# Recognizing a helical surface on a DUF4345 protein

The target, a DUF4345 domain-containing protein from Actinomycetota, poses a mixed chemical problem. Its helices present aromatic and aliphatic side chains alongside glycines and alanines, with charged groups scattered among them. A binder must cover this uneven, oily surface while providing for the polar atoms it buries.

Target sequence: MNLRLERRRRRLRGALYLGGAVATSAGLHTMLGGGRSFPPWRRSSPMVESELRFYSAFYVAYGLTLLRTAGRAERDPATVRALAGALFLAGAGRASAWVTVGRPHPLQQALLAIELAAPAFLVAEQAGIDPLSWTRSD

Starting design, a three-helix minibinder of 92 residues: FGFDDLAAIPPSPSSAGKRRELRALLANTPSLVVMAAFLNYLADRIEDDNDDDDEIDVALAKSNKKLSKAFLKHAKKLVKEIHKELEELDKQ

Co-folded model of the target and the binder:
Amino acid sequence: MNLRLERRRRRLRGALYLGGAVATSAGLHTMLGGGRSFPPWRRSSPMVESELRFYSAFYVAYGLTLLRTAGRAERDPATVRALAGALFLAGAGRASAWVTVGRPHPLQQALLAIELAAPAFLVAEQAGIDPLSWTRSD
Amino acid sequence: FGFDDLAAIPPSPSSAGKRRELRALLANTPSLVVMAAFLNYLADRIEDDNDDDDEIDVALAKSNKKLSKAFLKHAKKLVKEIHKELEELDKQ
Repeated sequence: MNLRLERRRRRLRGALYLGGAVATSAGLHTMLGGGRSFPPWRRSSPMVESELRFYSAFYVAYGLTLLRTAGRAERDPATVRALAGALFLAGAGRASAWVTVGRPHPLQQALLAIELAAPAFLVAEQAGIDPLSWTRSD
Repeated sequence: FGFDDLAAIPPSPSSAGKRRELRALLANTPSLVVMAAFLNYLADRIEDDNDDDDEIDVALAKSNKKLSKAFLKHAKKLVKEIHKELEELDKQ
């Protein structure tokens, strides 16, 4: 295995581990705080608070799946792409809100940058690991 | 659709504010169904790639399946509850 492929594997795994840890931590934080975890830092109505906890549970499950997928990323490109796609759609939603509603809190700006850049990085690194599979399938 | 949309819903004691809240919750119901489908897909991927019957993979797949079912059940209940609340407001 050449050094370029090995470097891409390490970066892909590192990104998946980091993303998984961040998503799991954010999900747990939001699960405990609910509406107070987001600007404008106010508790929401009981029905909305319940919904936020369902979404928090999703983020925890997503993060745990990222952590699991990091160990087998090169042999499971479909899962890596699905996880990256979900993250990119979240970023697209934030970008749309920024354009239509206005500049968000700096925390949400950082999340937007991660949500758009990380999927591109994951897909690019995955594609770099997989060029030999294209030539075999020919 | 997501955390930001739900967290942005203003708390309101008025009938008009209650209607806005209920409509926002209803508009986010398809997201629950999409999340359920995604969780089920992730669980299937974990099960398909679990040649060694790893206990952690079994637990994670089972957890994602349970959560997927919880999301679908919740979405059905939520739609019914929202429509009932809106009908009651329309009677006022």

All complexes here are modeled and all binding outcomes are predictions, not measurements. Each candidate is made from, and compared with, the best design so far, called the template. Mutations always refer to the binder.

## 1. V34S, I56V and A75N

None of the original residues, V34 in helix 2 or I56 and A75 in helix 3, keeps a lasting hold on the target. The mutations make predicted binding about the same. Their replacements also stay off the target, which probably explains the indifference. The starting design remains the template.

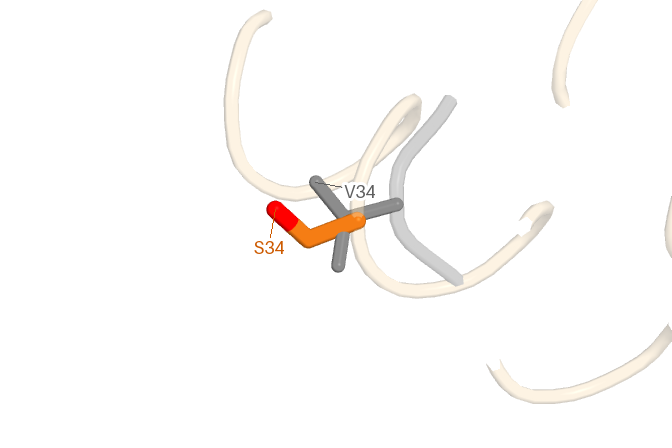
V34S, with no target residue near enough to draw; close-ups show old side chains in gray, new ones in orange and target residues in blue. These views use one predicted model apiece and draw its polar contacts as dashes; a bond that most other predictions lack is treated as absent in the text.

## 2. F1Y and D57N

The binder's terminal F1 has no settled partner, while D57 in helix 3 forms salt bridges with target R68 and R72. Checked in silico, the pair looks like a large downgrade. Y1 only grazes target Y59, and N57 retains just a hydrogen bond to R68. Removing a charge that faces two arginines is the likelier cause, and neither mutation is kept.

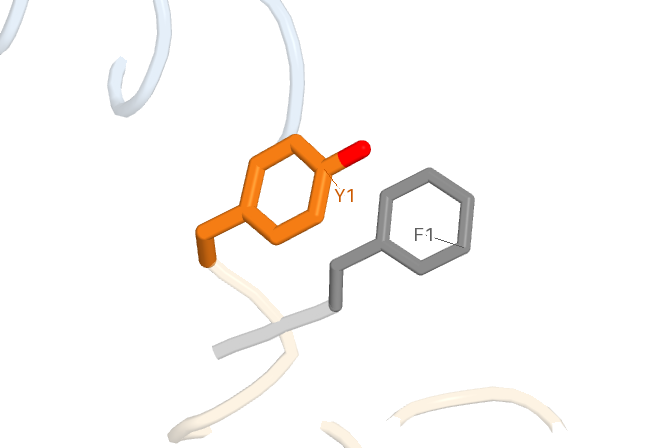
F1Y, with the old binder laid onto the new pose and no target residue in drawing range.

## 3. V34S and M35Q

In helix 2, V34 is free of the target and M35 lies against target Y55 and F58. If both mutations were made, binding would probably be improved. Q35 meets the same rings, S34 stays free, and binder F1 and S31 gain contact with target A90 and Y55, respectively. Since V34S also appears in the neutral first candidate, glutamine seems the likelier contributor, though the contacts do not say why. This becomes the template.

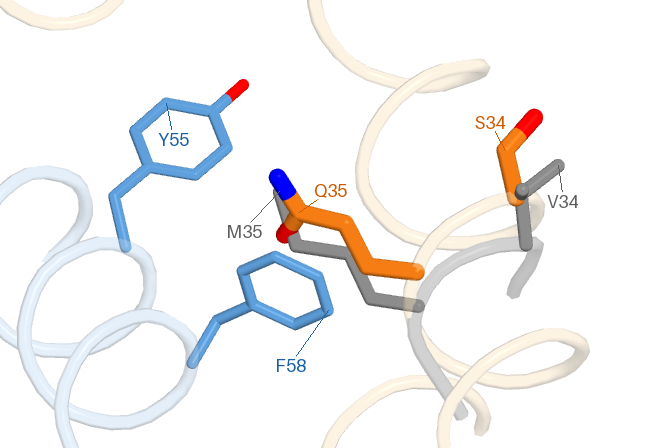
M35Q and V34S, with target Y55 and F58.

## 4. D4G, N28A and Q35M

D4 in helix 1 pairs with the charge of target R94, hydrogen-bonds to Q108 and touches target F38. Binder N28 has a backbone hydrogen bond to target Y55, and Q35 meets Y55 and F58. Relative to the template, this candidate shows a loss of predicted affinity. A28 and M35 preserve those contacts, but G4 holds nothing. The missing aspartate is a plausible cause, although reverting position 35 may contribute. The template stands.

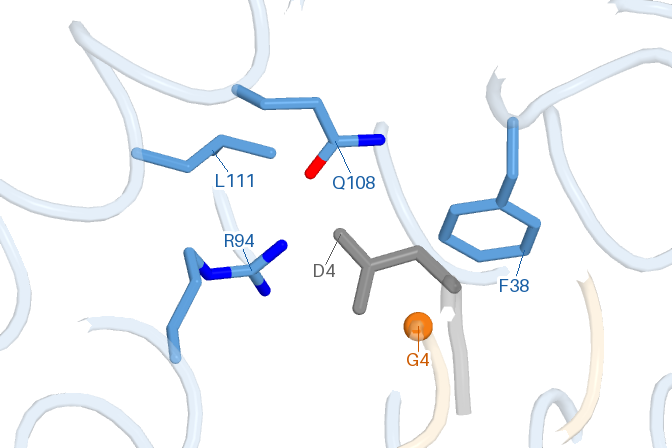
D4G, with target F38, R94, Q108 and L111.

## 5. L25Y and E81M

L25 in helix 2 nestles among target M47, V48 and E51, and E81 in helix 3 touches M47. Of note, these mutations sharply weaken predicted affinity. M81 still reaches M47, but Y25 loses E51, and binder E21 lets go of target S45 and V48. The larger ring may disturb the local fit. Both mutations are dropped.

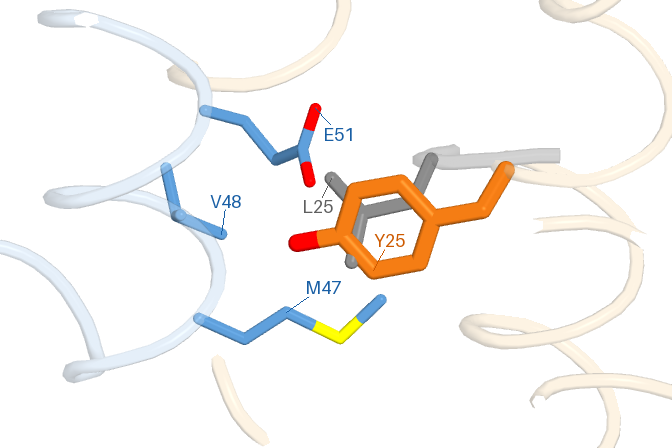
L25Y, with target M47, V48 and E51.

## 6. L25V and A70P

L25 spans target M47, V48 and E51, while A70 in helix 3 just brushes target F54. With these mutations, the binder likely ranks far below the template. V25 reaches only M47, and P70 still skims F54. Valine may be too short, and proline, lacking a backbone NH, may distort the helix. The template is unchanged.

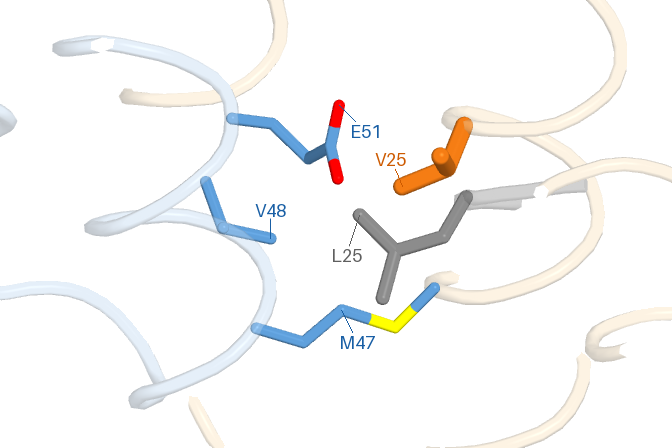
L25V, with target M47, V48 and E51.

## 7. N28A, L42P and L78P

Binder N28 has its backbone bond to target Y55, L42 rests on target T65 and L83, and L78 lies against target E51. The mutations make predicted binding much weaker. The complex cannot be modeled reliably, so the new contacts are unknown. Prolines within helices 2 and 3 probably damage the scaffold, and the candidate is discarded.

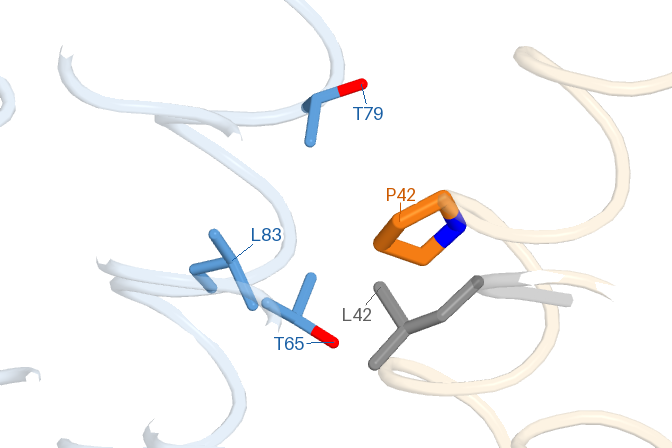
L42P, with target T65, T79 and L83.

## 8. F3S, I46A and L78F

F3 in helix 1 sits among target F38, L52, Y55 and Y59. Binder I46 touches target R68, and L78 touches target E51. Evaluated in silico, the set looks like a severe downgrade. Again no trustworthy binding geometry emerges. Stripping a ring from a hydrophobic cluster is a reasonable suspect, but the other mutations may share the blame. None is retained.

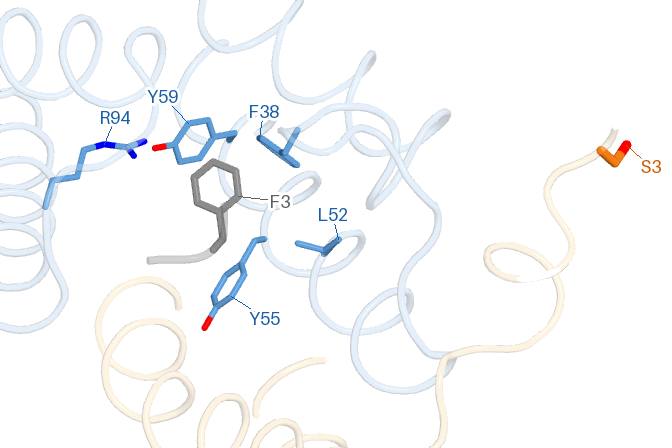
F3S, with the variant laid onto the earlier design's pose beside target F38, L52, Y55, Y59 and R94.

## 9. F1I, L25M and E81Y

Binder F1 now contacts target A90, L25 meets target M47, V48 and E51, and E81 touches M47. Were these mutations made, binding would probably be compromised. I1 disengages and M25 loses V48, while Y81 keeps M47. Thinner nonpolar contact at two places may account for the decline. The template stays.

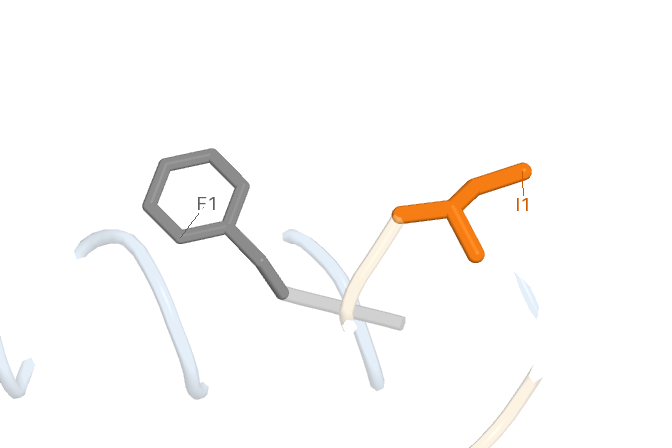
F1I, with the old binder laid onto the new pose and no target residue close enough to show.

## 10. L6I, N28Q and S31F

L6 in helix 1 touches target V48, while N28 and S31 in helix 2 both engage target Y55. Compared with the template, this binder shows a gain in predicted affinity. F31 spreads over target L89, A92, G93 and S96, Q28 hydrogen-bonds to the G93 backbone, and I6 moves to target V101. Small residues leave a helix face open, which plausibly suits a flat ring and a long amide. Credit cannot be divided, and all three enter the template.

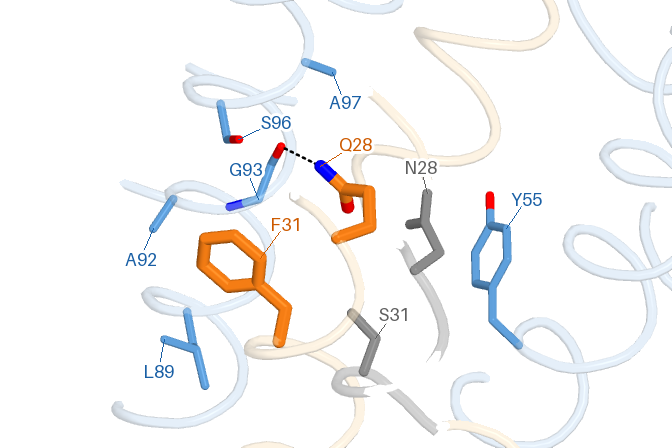
S31F and N28Q, with target Y55, L89, A92, G93, S96 and A97.

## 11. D5Q, S63F and A75N

D5 in helix 1 forms a salt bridge with target R94 and touches A97 and Q108. Binder S63 and A75 have no regular partners. Together the mutations improve predicted affinity. Q5 hydrogen-bonds to both the side chain and backbone of R94 and adds contact with target P104. F63 covers target A61, and N75 grazes target Y55. The extra bonding and coverage may outweigh the lost charge, particularly as binder D4 still pairs with R94. This is the new template.

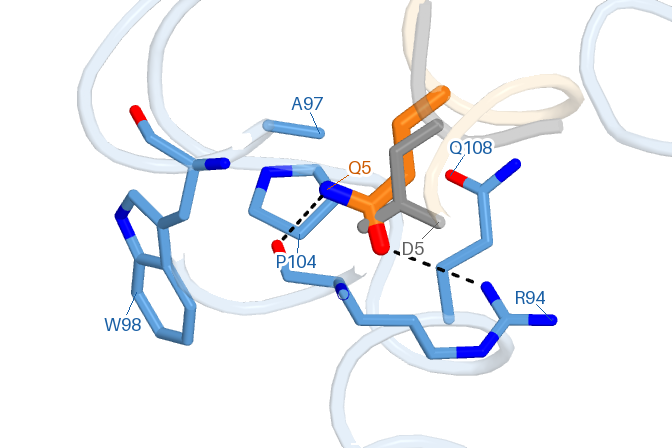
D5Q, with target R94, A97, W98, P104 and Q108.

## 12. L25Y, L39M and I82M

Binder L25 lies against target M47 and V48, L39 meets target F58, and I82 brushes M47. So mutated, the binder likely ranks below the template. Y25 hydrogen-bonds to target E51 and Y55, M39 adds target A61, and M82 settles against M47. However, Y25 abandons M47 and V48, suggesting that new hydrogen bonds do not repay the lost nonpolar fit. None carries forward.

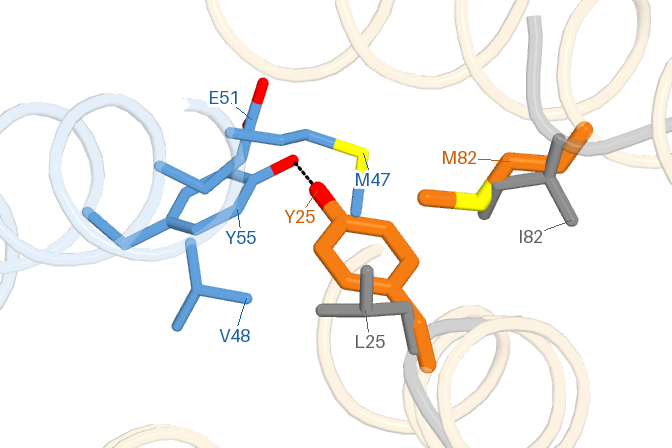
L25Y and I82M, with target M47, V48, E51 and Y55.

## 13. R20L and F31L

In helix 2, R20 hydrogen-bonds to the backbone of target V101, and F31 covers target A92, G93 and S96. The mutations make predicted binding far weaker. Neither leucine stays in contact. Leucine cannot donate a side-chain hydrogen bond and apparently lacks the ring's reach, so either loss could matter. The template keeps both original residues.

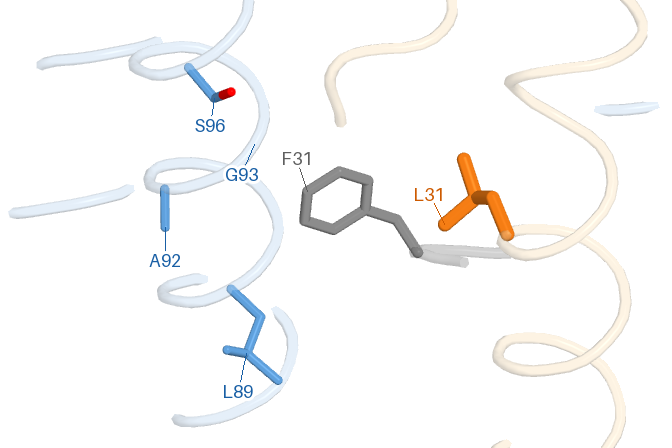
F31L, with target L89, A92, G93 and S96.

## 14. D4G, Q5A and S14T

Binder D4 and Q5 share a polar network with target R94 and Q108, while S14 sits in a loop without a partner. In silico, this set looks like a major downgrade. G4 and A5 make only glancing contacts, and T14 remains unengaged. Dismantling the network is the probable cause, consistent with the earlier D4G candidate. The set is rejected.

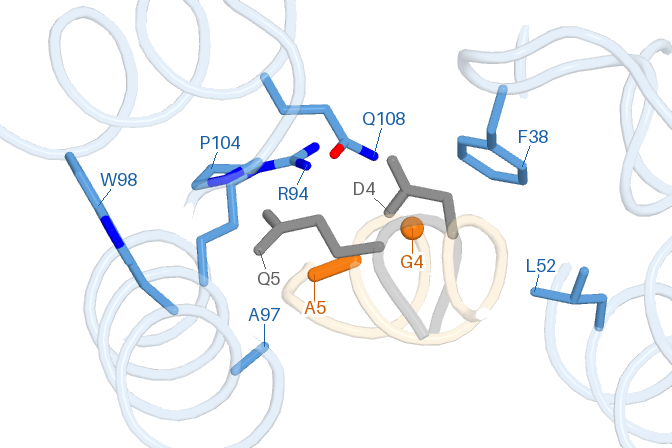
Q5A and D4G, with target F38, L52, R94, A97, W98, P104 and Q108.

## 15. L25H and N64D

Binder L25 contacts target M47 and V48, and N64 in helix 3 hydrogen-bonds to target T65. If these mutations were made, binding would probably suffer. D64 preserves the bond, but H25 only skims V48. A polar ring seems poorly matched to this oily patch, though the new charge at 64 may also cost something. The template holds.

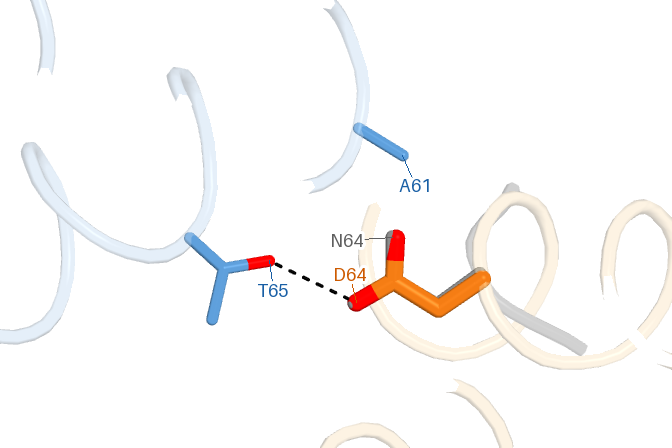
N64D, with target A61 and T65.

## 16. P11A, L39M and L42Y

Binder P11, in a loop, brushes target S44 and S45. L39 meets target F58, and L42 touches target T65 and L83. Against the template, this binder shows a loss of predicted affinity. A11 disengages, M39 keeps F58, and Y42 exchanges L83 for target T79. Binder F38 and I46 also lose contacts, so tyrosine may be shifting helix 2. These mutations are not adopted.

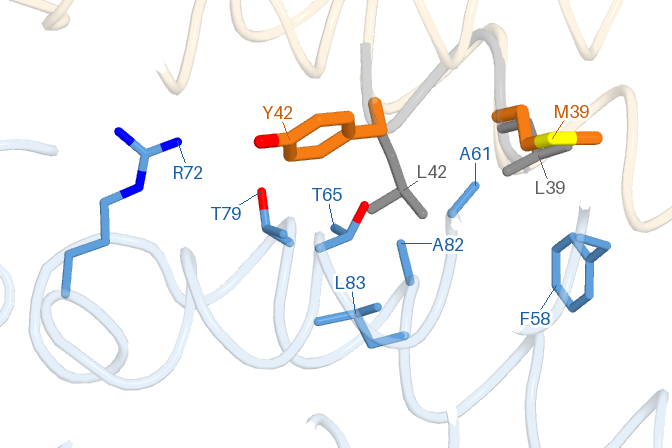
L42Y and L39M, with target F58, A61, T65, R72, T79, A82 and L83.

## What the target wants

The best design is candidate 11, carrying D5Q, L6I, N28Q, S31F, V34S, M35Q, S63F and A75N. It is predicted to bind far better than the starting design, and its interface is modeled with confidence.

Final sequence: FGFDQIAAIPPSPSSAGKRRELRALLAQTPFLVSQAAFLNYLADRIEDDNDDDDEIDVALAKFNKKLSKAFLKHNKKLVKEIHKELEELDKQ

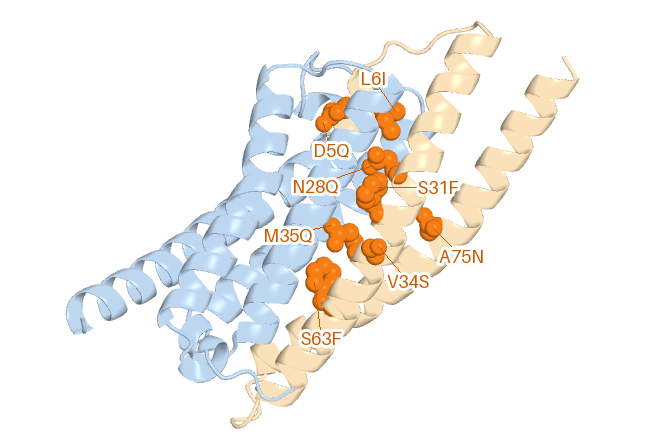
The final complex, with the target in pale blue, the binder in pale orange and side chains that differ from the start as orange spheres.

The predictions favor a hydrophobic center with well-matched polar edges, although no mutation is tested alone. Binder F1, F3 and F71 gather around target Y55, and F31 covers the small residues around target G93. Leucine suits position 25, beside target M47 and V48, and position 42, beside target T65 and L83. Every candidate replacing either leucine fares worse in the models.

Among polar groups, the predictions favor D4 and Q5 at target R94 and Q108, and a carboxylate at 57 facing target R68 and R72. Binder R20, Q28 and Q35 hydrogen-bond to the target backbone at V101, G93 and A86, respectively. The models argue against prolines inside the helices, shrinking the aromatic anchors, removing the charges at 4 and 57, and trading a snug nonpolar fit for extra hydrogen bonds.